The target was an antibiotic biosynthesis monooxygenase from Betaproteobacteria.

Target sequence: MITVIFEFTPHEGKFPDYMRVVDTLREDLAKADGFIQLERFESVTNKGKFLSLQYWRDEESVDKWRNLQKHREAQKQGRASVFKDYRITICSVLRDYRMDRQREQVPQDSLKVHG

Starting nanobody (numbered sequentially along the chain): QVQLQESGGGLVQAGGSLRLSCAASGSSSGFAIMGWYRQAPGKEREFVAGIRLNGYTRYADSVKGRFTISRDNAKNTVYLQMNSLKPEDTAVYYCAVTDNLGVRLPSIRESDFTYWGQGTQVTVSS

In silico complex, binder last:
């Protein structure tokens, strides 16, 4: 499982421009093979800084998605016109726990998931 | 506002089949996850099946191999094909949806669903 972390600070008044691109891609993202989860956060300490946290099955699924994003961004304003600053970090997930329920996700020989 | 309309419930003998449908209106985008819950008399509501927009499915162990979830994204409609029905499948079946991309189907909780149908009764006689 791969995590994609996108930290960004839009230029003043440019957050709506970012969200317009996001909205045009929402269905493509939700349909993407290997997509697991996306959530956005606002920084508590750095006003106007945001984080997009995505989870993907594997690197191949991430690469396919990023290529689609690059094509869509190339048809619109460049990133420099929207973002004051950004960082992309791609991580391999070593462990993934959820409060109490995830602590019991030990594989058992008799448990199989179809679908 | 999103509205869910369930149909296809009824009375059936054990070993029989039913197909539930749930049409969602009031949203122009596809829901991230559509699913089915059921509640038997005197029991808590339980997860039955769920399906993501990308076609990934999850089933409760009690219905695996007997029930099939599917969706028609153009109609914003989710279906539950129920085969080999047993008396223990008797319940009110609820359609539920969320448009939240921050939710994972394998670990989805009842509280993660934003909109719920009114329920449809399924009764399986022995």
């Amino acid at each position: 499982m791969i995590t994609v972390i996108f930290e960004f600070t839009p230029h003043e008044g440019k957050f709506p421009d970012y969200m317009r691109v996001v909205d045009t891609l929402r269905e493509d993202l939700a349909k993407a093979d290997g997509f697991i989860q996306l959530e956005r956060f606002e920084s508590v300490t750095n006003k106007g800084k945001f984080l997009s946290l995505q989870y993907w099955r594997d690197e191949e699924s991430v690469d396919k998605w990023r290529n689609l994003q690059k094509h869509r961004e190339a048809q619109k304003q460049g990133r420099a016109s929207v973002f004051k600053d950004y960082r992309i970090t791609i991580c391999s997930v070593l462990r993934d726990y959820r409060m109490d329920r995830q602590r019991e996700q030990v594989p058992q020989d008799s448990l199989k998931v179809h679908g | 506002q999103v509205q869910l309309q369930e149909s296809g419930g009824g009375l059936v003998q054990a070993g029989g089949s039913l197909r539930l449908s749930c049409a969602a209106s009031g949203s122009s985008s596809g829901f991230a996850i559509m699913g089915w819950y059921r509640q038997a008399p005197g029991k808590e509501r339980e997860f039955v099946a769920g399906i993501r927009l990308n076609g990934y499915t999850r089933y409760a162990d009690s219905v695996k191999g007997r029930f099939t979830i599917s969706r028609d994204n153009a109609k914003n409609t989710v279906y539950l094909q129920m085969n080999s029905l047993k008396p223990e499948d008797t319940a009110v079946y609820y359609c539920a949806v969320t448009d939240n991309l921050g939710v994972r189907l394998p670990s989805i909780r009842e509280s993660d669903f934003t909109y719920w149908g009114q329920g449809t009764q399924v009764t399986v006689s022995s």

All structures and outcomes below were computed from predictions of the binding interface, not measured.

## Candidate 1

The first swaps were L101V+R109E, both in CDR3. L101 lay against target A30 and F35 and paired its backbone with target L38, while R109 rested on the like-charged target R98. The candidate was predicted to bind far more weakly and could not be placed reliably. Shorter, β-branched valine may have fitted poorly, although glutamate could also have been responsible.

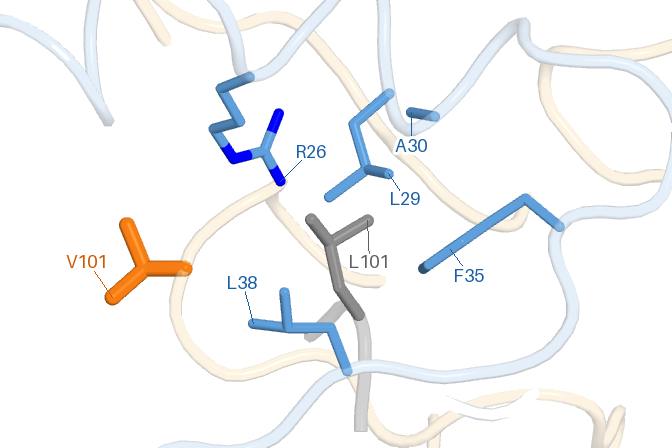
L101V overlaid on the parent's pose near target A30, F35 and L38, with the old side chain gray, the new one orange and target residues blue. Only one of the repeated predictions is pictured each time, with dashes for its possible hydrogen bonds; some don't hold up in repeat predictions, and the text doesn't count them.

## Candidate 2

N54R+R109Y again replaced the arginine beside target R98, along with a CDR2 asparagine that contacted target K31 and hydrogen-bonded to the target's A32 backbone. Binding became far less likely, by the model, and no dependable pose emerged. A long cation may have been a poor substitute for a compact amide beside K31.

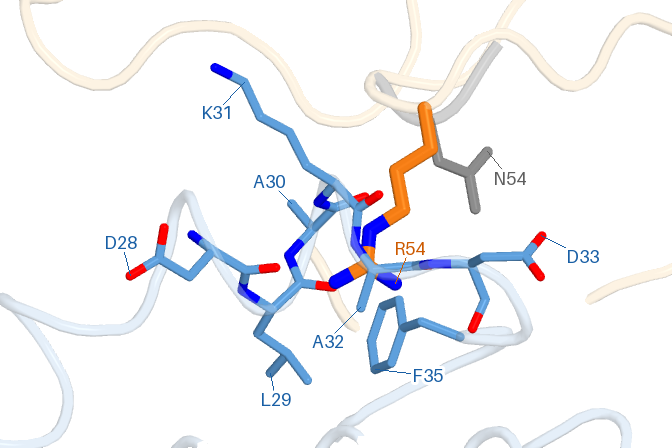
N54R overlaid on the parent's pose near target K31, A32 and F35.

## Candidate 3

A32V+D112E changed a CDR1 alanine with no consistent target contact and a CDR3 aspartate that grazed target R98. The pair was predicted to boost binding and became the parent sequence. E112 formed a salt bridge with R98, plausibly through its extra reach. V32 brushed target R26 and A30 and may also have contributed, while binder R52 lost its packing against target I36.

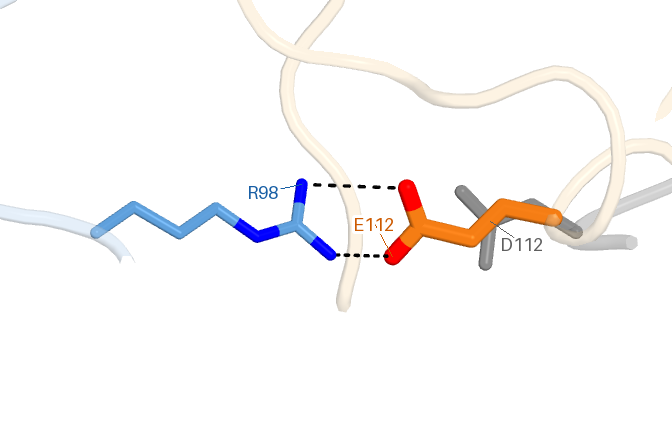
D112E beside target R98.

## Candidate 4

S29Y+L53W enlarged a CDR1 serine that skimmed target R26 and a CDR2 leucine seated against target A30 and K31. This candidate was predicted to bind much more weakly, and its placement was uncertain. Either aromatic ring may have been too bulky for the surface of the target helix.

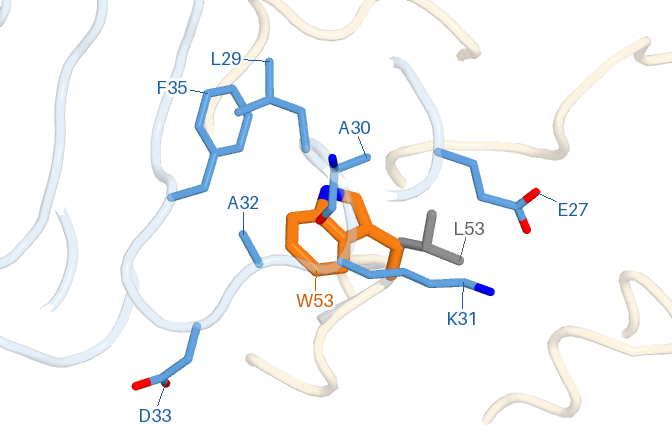
L53W overlaid on the parent's pose near target A30 and K31.

## Candidate 5

D99Q+R104F lay in CDR3. The D99 backbone hydrogen-bonded to target R26. R104 stretched across target I36, Q37 and Y55, with a hydrogen bond to Q37 and a salt bridge to target D96. The swaps were predicted to diminish binding sharply, leaving no trustworthy pose. Phenylalanine could supply neither polar interaction, a likely cost.

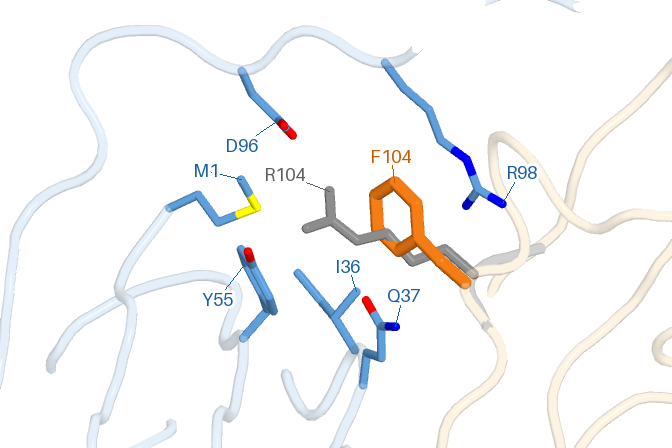
R104F among target I36, Q37, Y55 and D96.

## Candidate 6

N54L+L101Y replaced the asparagine that contacted target K31 and bonded to the target's F35 backbone, and the leucine against target A30 and F35. The model made this candidate far less likely to bind and could not settle its position. Leucine lacked a hydrogen-bonding side chain, and tyrosine may have overfilled the space at 101.

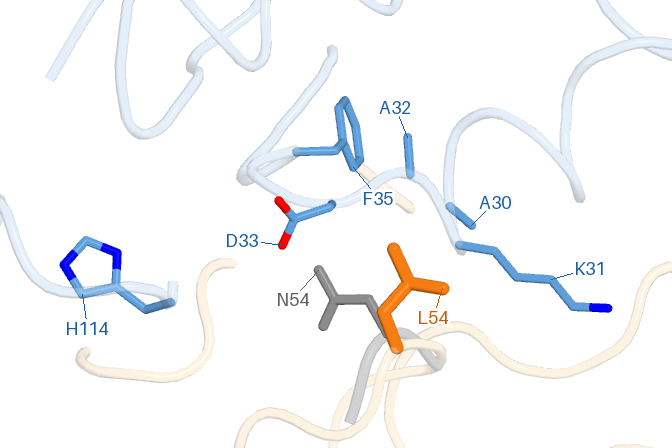
N54L overlaid on the parent's pose near target K31, A32 and F35.

## Candidate 7

V103H+R104Q altered a valine in light contact with target I36 and Q37, and the arginine that bridged to target D96. Much weaker binding was predicted, without a reliable pose. Glutamine could still hydrogen-bond, but its shorter, neutral side chain could not replace the salt bridge. Histidine's share was unknown.

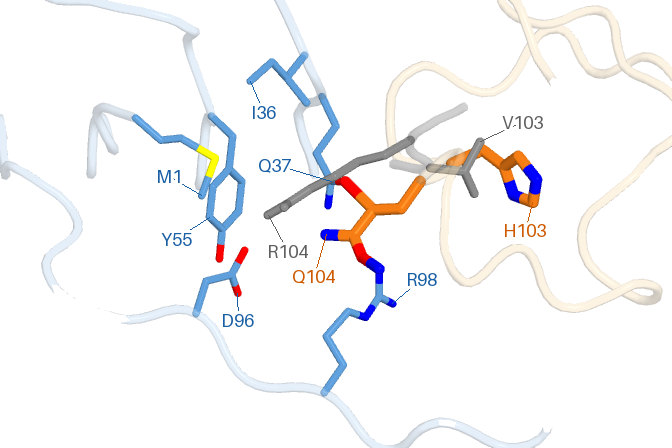
V103H+R104Q near target I36, Q37, Y55 and D96.

## Candidate 8

In L53M+P106D+R109I, the original leucine lay against target A30 and K31, and the proline had no persistent contact. R109 rested on target R98 and R101, despite their like charge, and bonded to the target's M99 backbone. The candidate was predicted to bind more tightly and became the parent sequence.

M53 kept the leucine's contacts, D106 made no lasting ones, and I109 leaned on R101. Binder R52 regained target I36, binder Y56 met target G34, and binder S107 bonded to R98 through its side chain instead of its backbone. Flexible methionine or reduced charge repulsion may have helped, but neither was isolated.

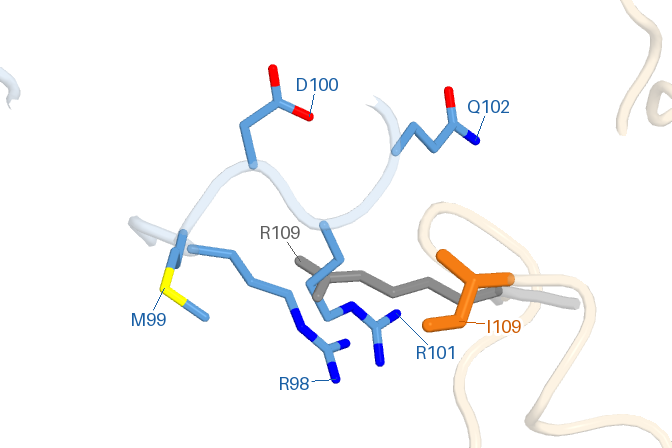
R109I near target R98, M99 and R101.

## Candidate 9

N54L+S107G removed an amide bonded to the backbone of target A32 and F35, and a CDR3 hydroxyl bonded to target R98. The pair was predicted to diminish binding greatly, and the complex was poorly defined. Both swaps eliminated hydrogen-bonding groups, and glycine may also have loosened the loop.

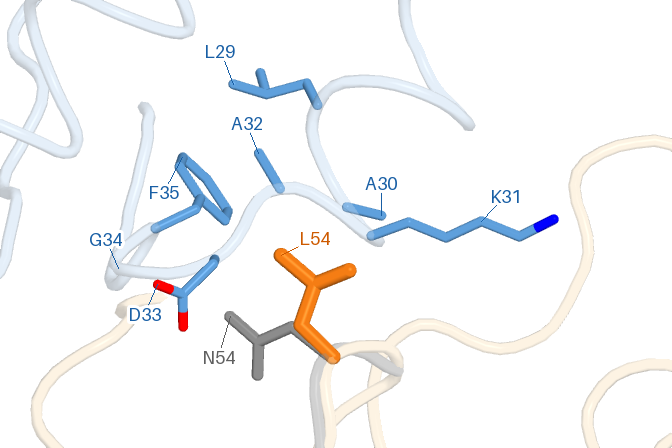
N54L overlaid on the parent's pose near target K31, A32 and F35.

## Candidate 10

R52F+N54H changed that same asparagine and a CDR2 arginine that lay along target F35 and I36, bonding to the I36 backbone. By the model, binding was far less likely, with no credible placement. Rigid rings probably could not reproduce these bonds to the target's main chain.

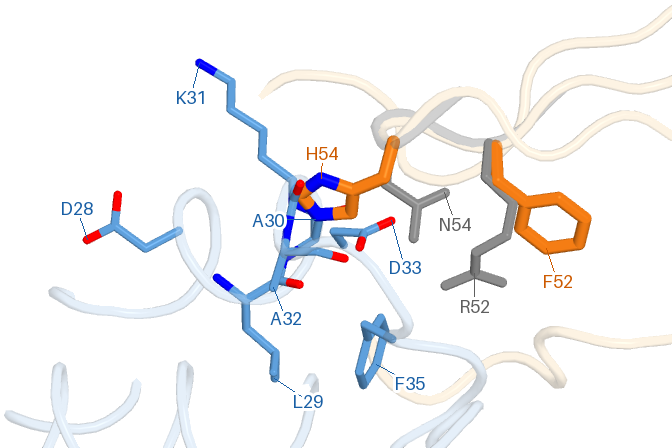
R52F+N54H overlaid on the parent's pose near target K31, A32 and F35.

## Candidate 11

D99N+N100K involved the aspartate whose backbone bonded to target R26 and a neighbor that only brushed R26. The candidate was predicted to bind far more weakly. N99 lost the bond, and K100 had no stable contact. Binder M53 gained target E27, but binder R104 let go of target I36 and Q37 and approached the like-charged R98. Added positive charge near R26 may have disturbed the loop.

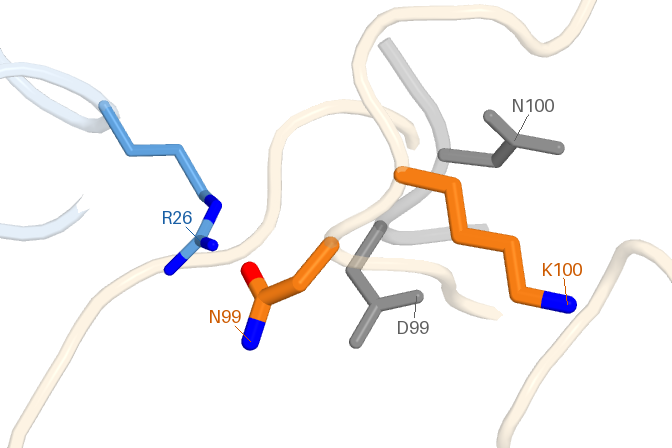
D99N+N100K beside target R26.

## Candidate 12

G102I+S107K replaced a glycine whose backbone bonded to target Q37 and L38, and a serine bonded to target R98 and R101. A large drop in binding was predicted, and no pose was dependable. Isoleucine may have crowded the target strand, while lysine would have brought positive charge toward the arginines.

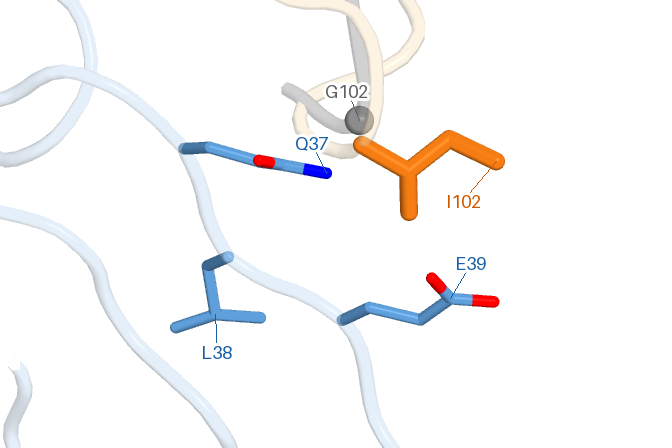
G102I beside target Q37, L38 and E39.

## Candidate 13

N54S+R104Y changed the asparagine bonded to target A32 and F35 and the arginine paired with target D96. This candidate was much less likely to bind, by the model, which found no convincing pose. Both replacements offered a hydroxyl, but serine may have been too short and tyrosine lacked the charge.

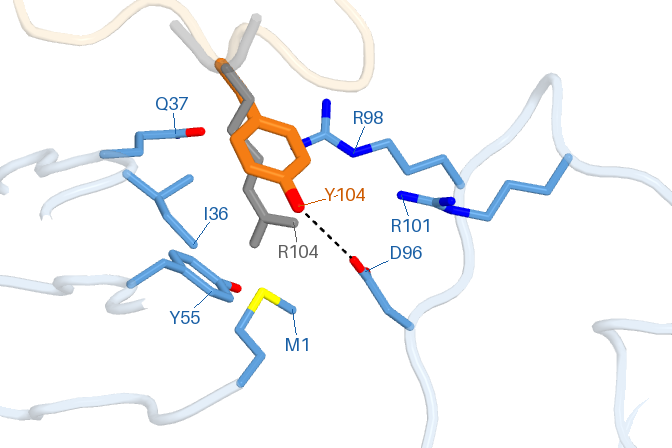
R104Y among target I36, Q37, Y55 and D96.

## Candidate 14

V103L+I109Y enlarged a valine at the fringe of target I36 and Q37 and the isoleucine against target R101. Predicted binding was essentially unchanged, and the parent sequence was kept. L103 remained peripheral, while Y109 covered target R98, R101 and V106 and bonded to the target's M99 backbone. Binder S107 and E112 lost their links to R101, perhaps offsetting this. Tyrosine's acceptance here pointed toward N54R as the liability in candidate 2.

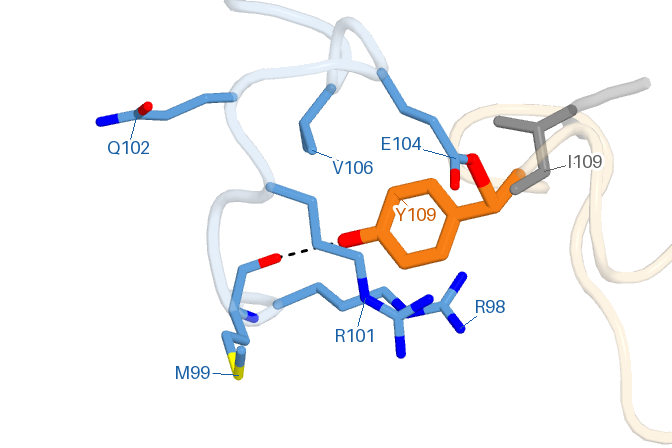
I109Y near target R98, M99, R101 and V106.

## Candidate 15

N54D+D99P+I108T altered the asparagine bonded to target A32 and F35, the aspartate bonded to target R26, and a CDR3 isoleucine that grazed target R101. The swaps were predicted to diminish binding severely, leaving the pose unresolved. Aspartate kept asparagine's shape but could not donate side-chain hydrogen bonds, and proline may have distorted CDR3.

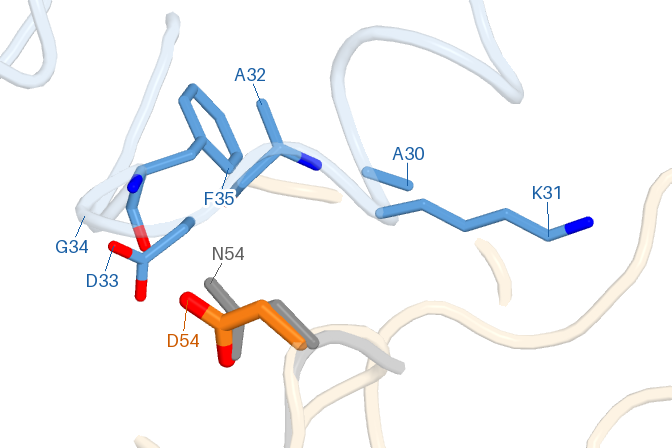
N54D overlaid on the parent's pose near target K31, A32 and F35.

## Candidate 16

G102P+I108F replaced the glycine bonded to target Q37 and L38 and the isoleucine just touching target R101. Far weaker binding was predicted, and the nanobody shifted. P102 met target F35 and kept the L38 bond but not the Q37 bond, while F108 made no sustained contact. Binder Y56, D99 and L101 lost their links to target R57, R26 and F35, respectively. Proline's ring and missing backbone NH may have forced the rearrangement.

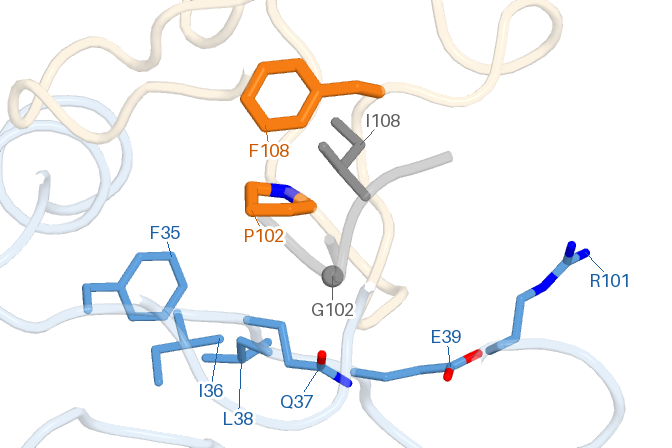
G102P+I108F near target F35, Q37, L38 and R101.

## Candidate 17

R52K+I109R exchanged the arginine along target F35 and I36 and the isoleucine against target R101. The candidate was predicted to bind more tightly and became the parent sequence.

K52 packed less but bonded to the backbone of both F35 and I36, which suited its flexible ammonium group. R109 recovered its contacts with target R98, M99 and R101, while binder S107 and E112 lost their links to R101. The swaps were not separated, but the result cast doubt on charge relief as the explanation for candidate 8.

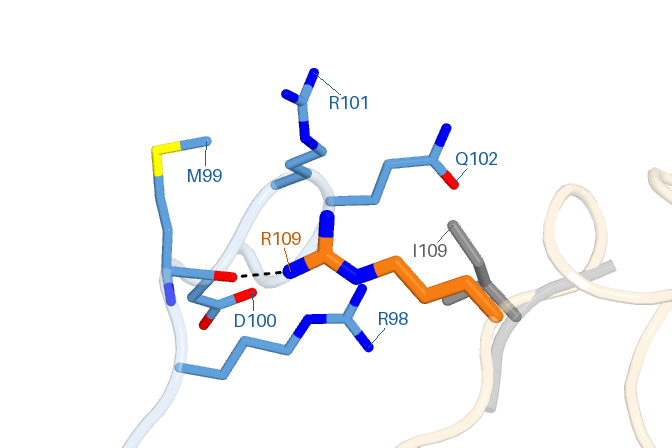
I109R near target R98, M99 and R101.

## Candidate 18

S29T+R104K+R109L changed the serine skimming target R26, the arginine spanning target I36, Q37, Y55 and D96, and the arginine against target R98 and R101. The swaps were predicted to diminish binding and were not kept. T29 stayed peripheral, and L109 lay only against R101. K104 retained I36 and the D96 salt bridge but lost Q37 and Y55, suggesting that arginine's broad guanidinium group offered more than charge.

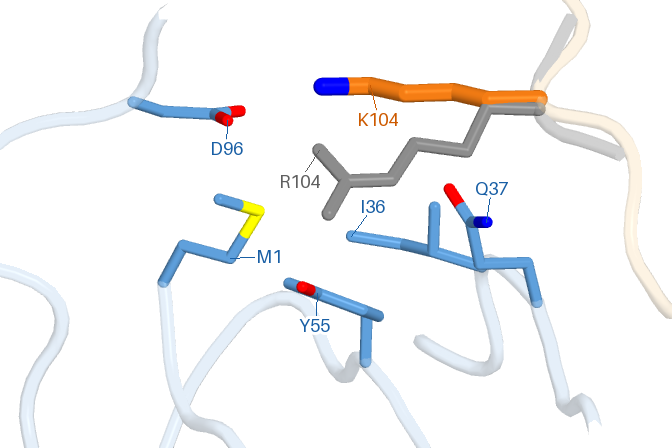
R104K among target I36, Q37, Y55 and D96.

## Final design and target preferences

Candidate 17 was the best overall, carrying A32V+R52K+L53M+P106D+D112E. It was predicted to bind far more tightly than the starting nanobody, with a confidently modelled interface.

Final sequence: QVQLQESGGGLVQAGGSLRLSCAASGSSSGFVIMGWYRQAPGKEREFVAGIKMNGYTRYADSVKGRFTISRDNAKNTVYLQMNSLKPEDTAVYYCAVTDNLGVRLDSIRESEFTYWGQGTQVTVSS

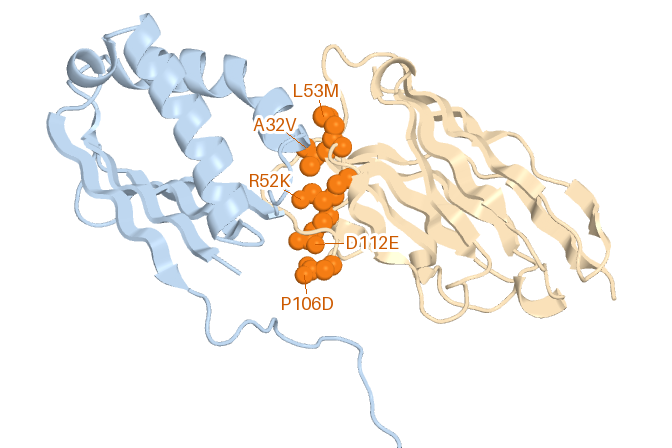
The final complex, with the target pale blue, the binder pale orange and side chains that differ from the start as orange spheres.

Because swaps always came in groups, the preferences at single positions were inferences. In CDR3, the predictions favored leucine at 101 against target A30 and F35, glycine at 102 for backbone bonding to target Q37 and L38, and arginine at 104 to engage target I36, Q37, Y55 and D96 together. They also favored keeping D99 by target R26, with S107 and a glutamate at 112 reaching target R98. Position 109 was more permissive, accepting arginine, isoleucine or tyrosine.

In CDR2, the predictions favored hydrogen-bond donors facing the target's backbone from A32 to I36, namely lysine or arginine at 52 and asparagine at 54. A flexible, nonpolar side chain at 53 suited target A30 and K31, and the unvaried Y56 bonded to target D33, G34 and R57. They disfavored aromatic rings at 52, 53 and 101, added positive charge at 100 or 107, and every replacement tried at 54, 99, 101, 102 and 104.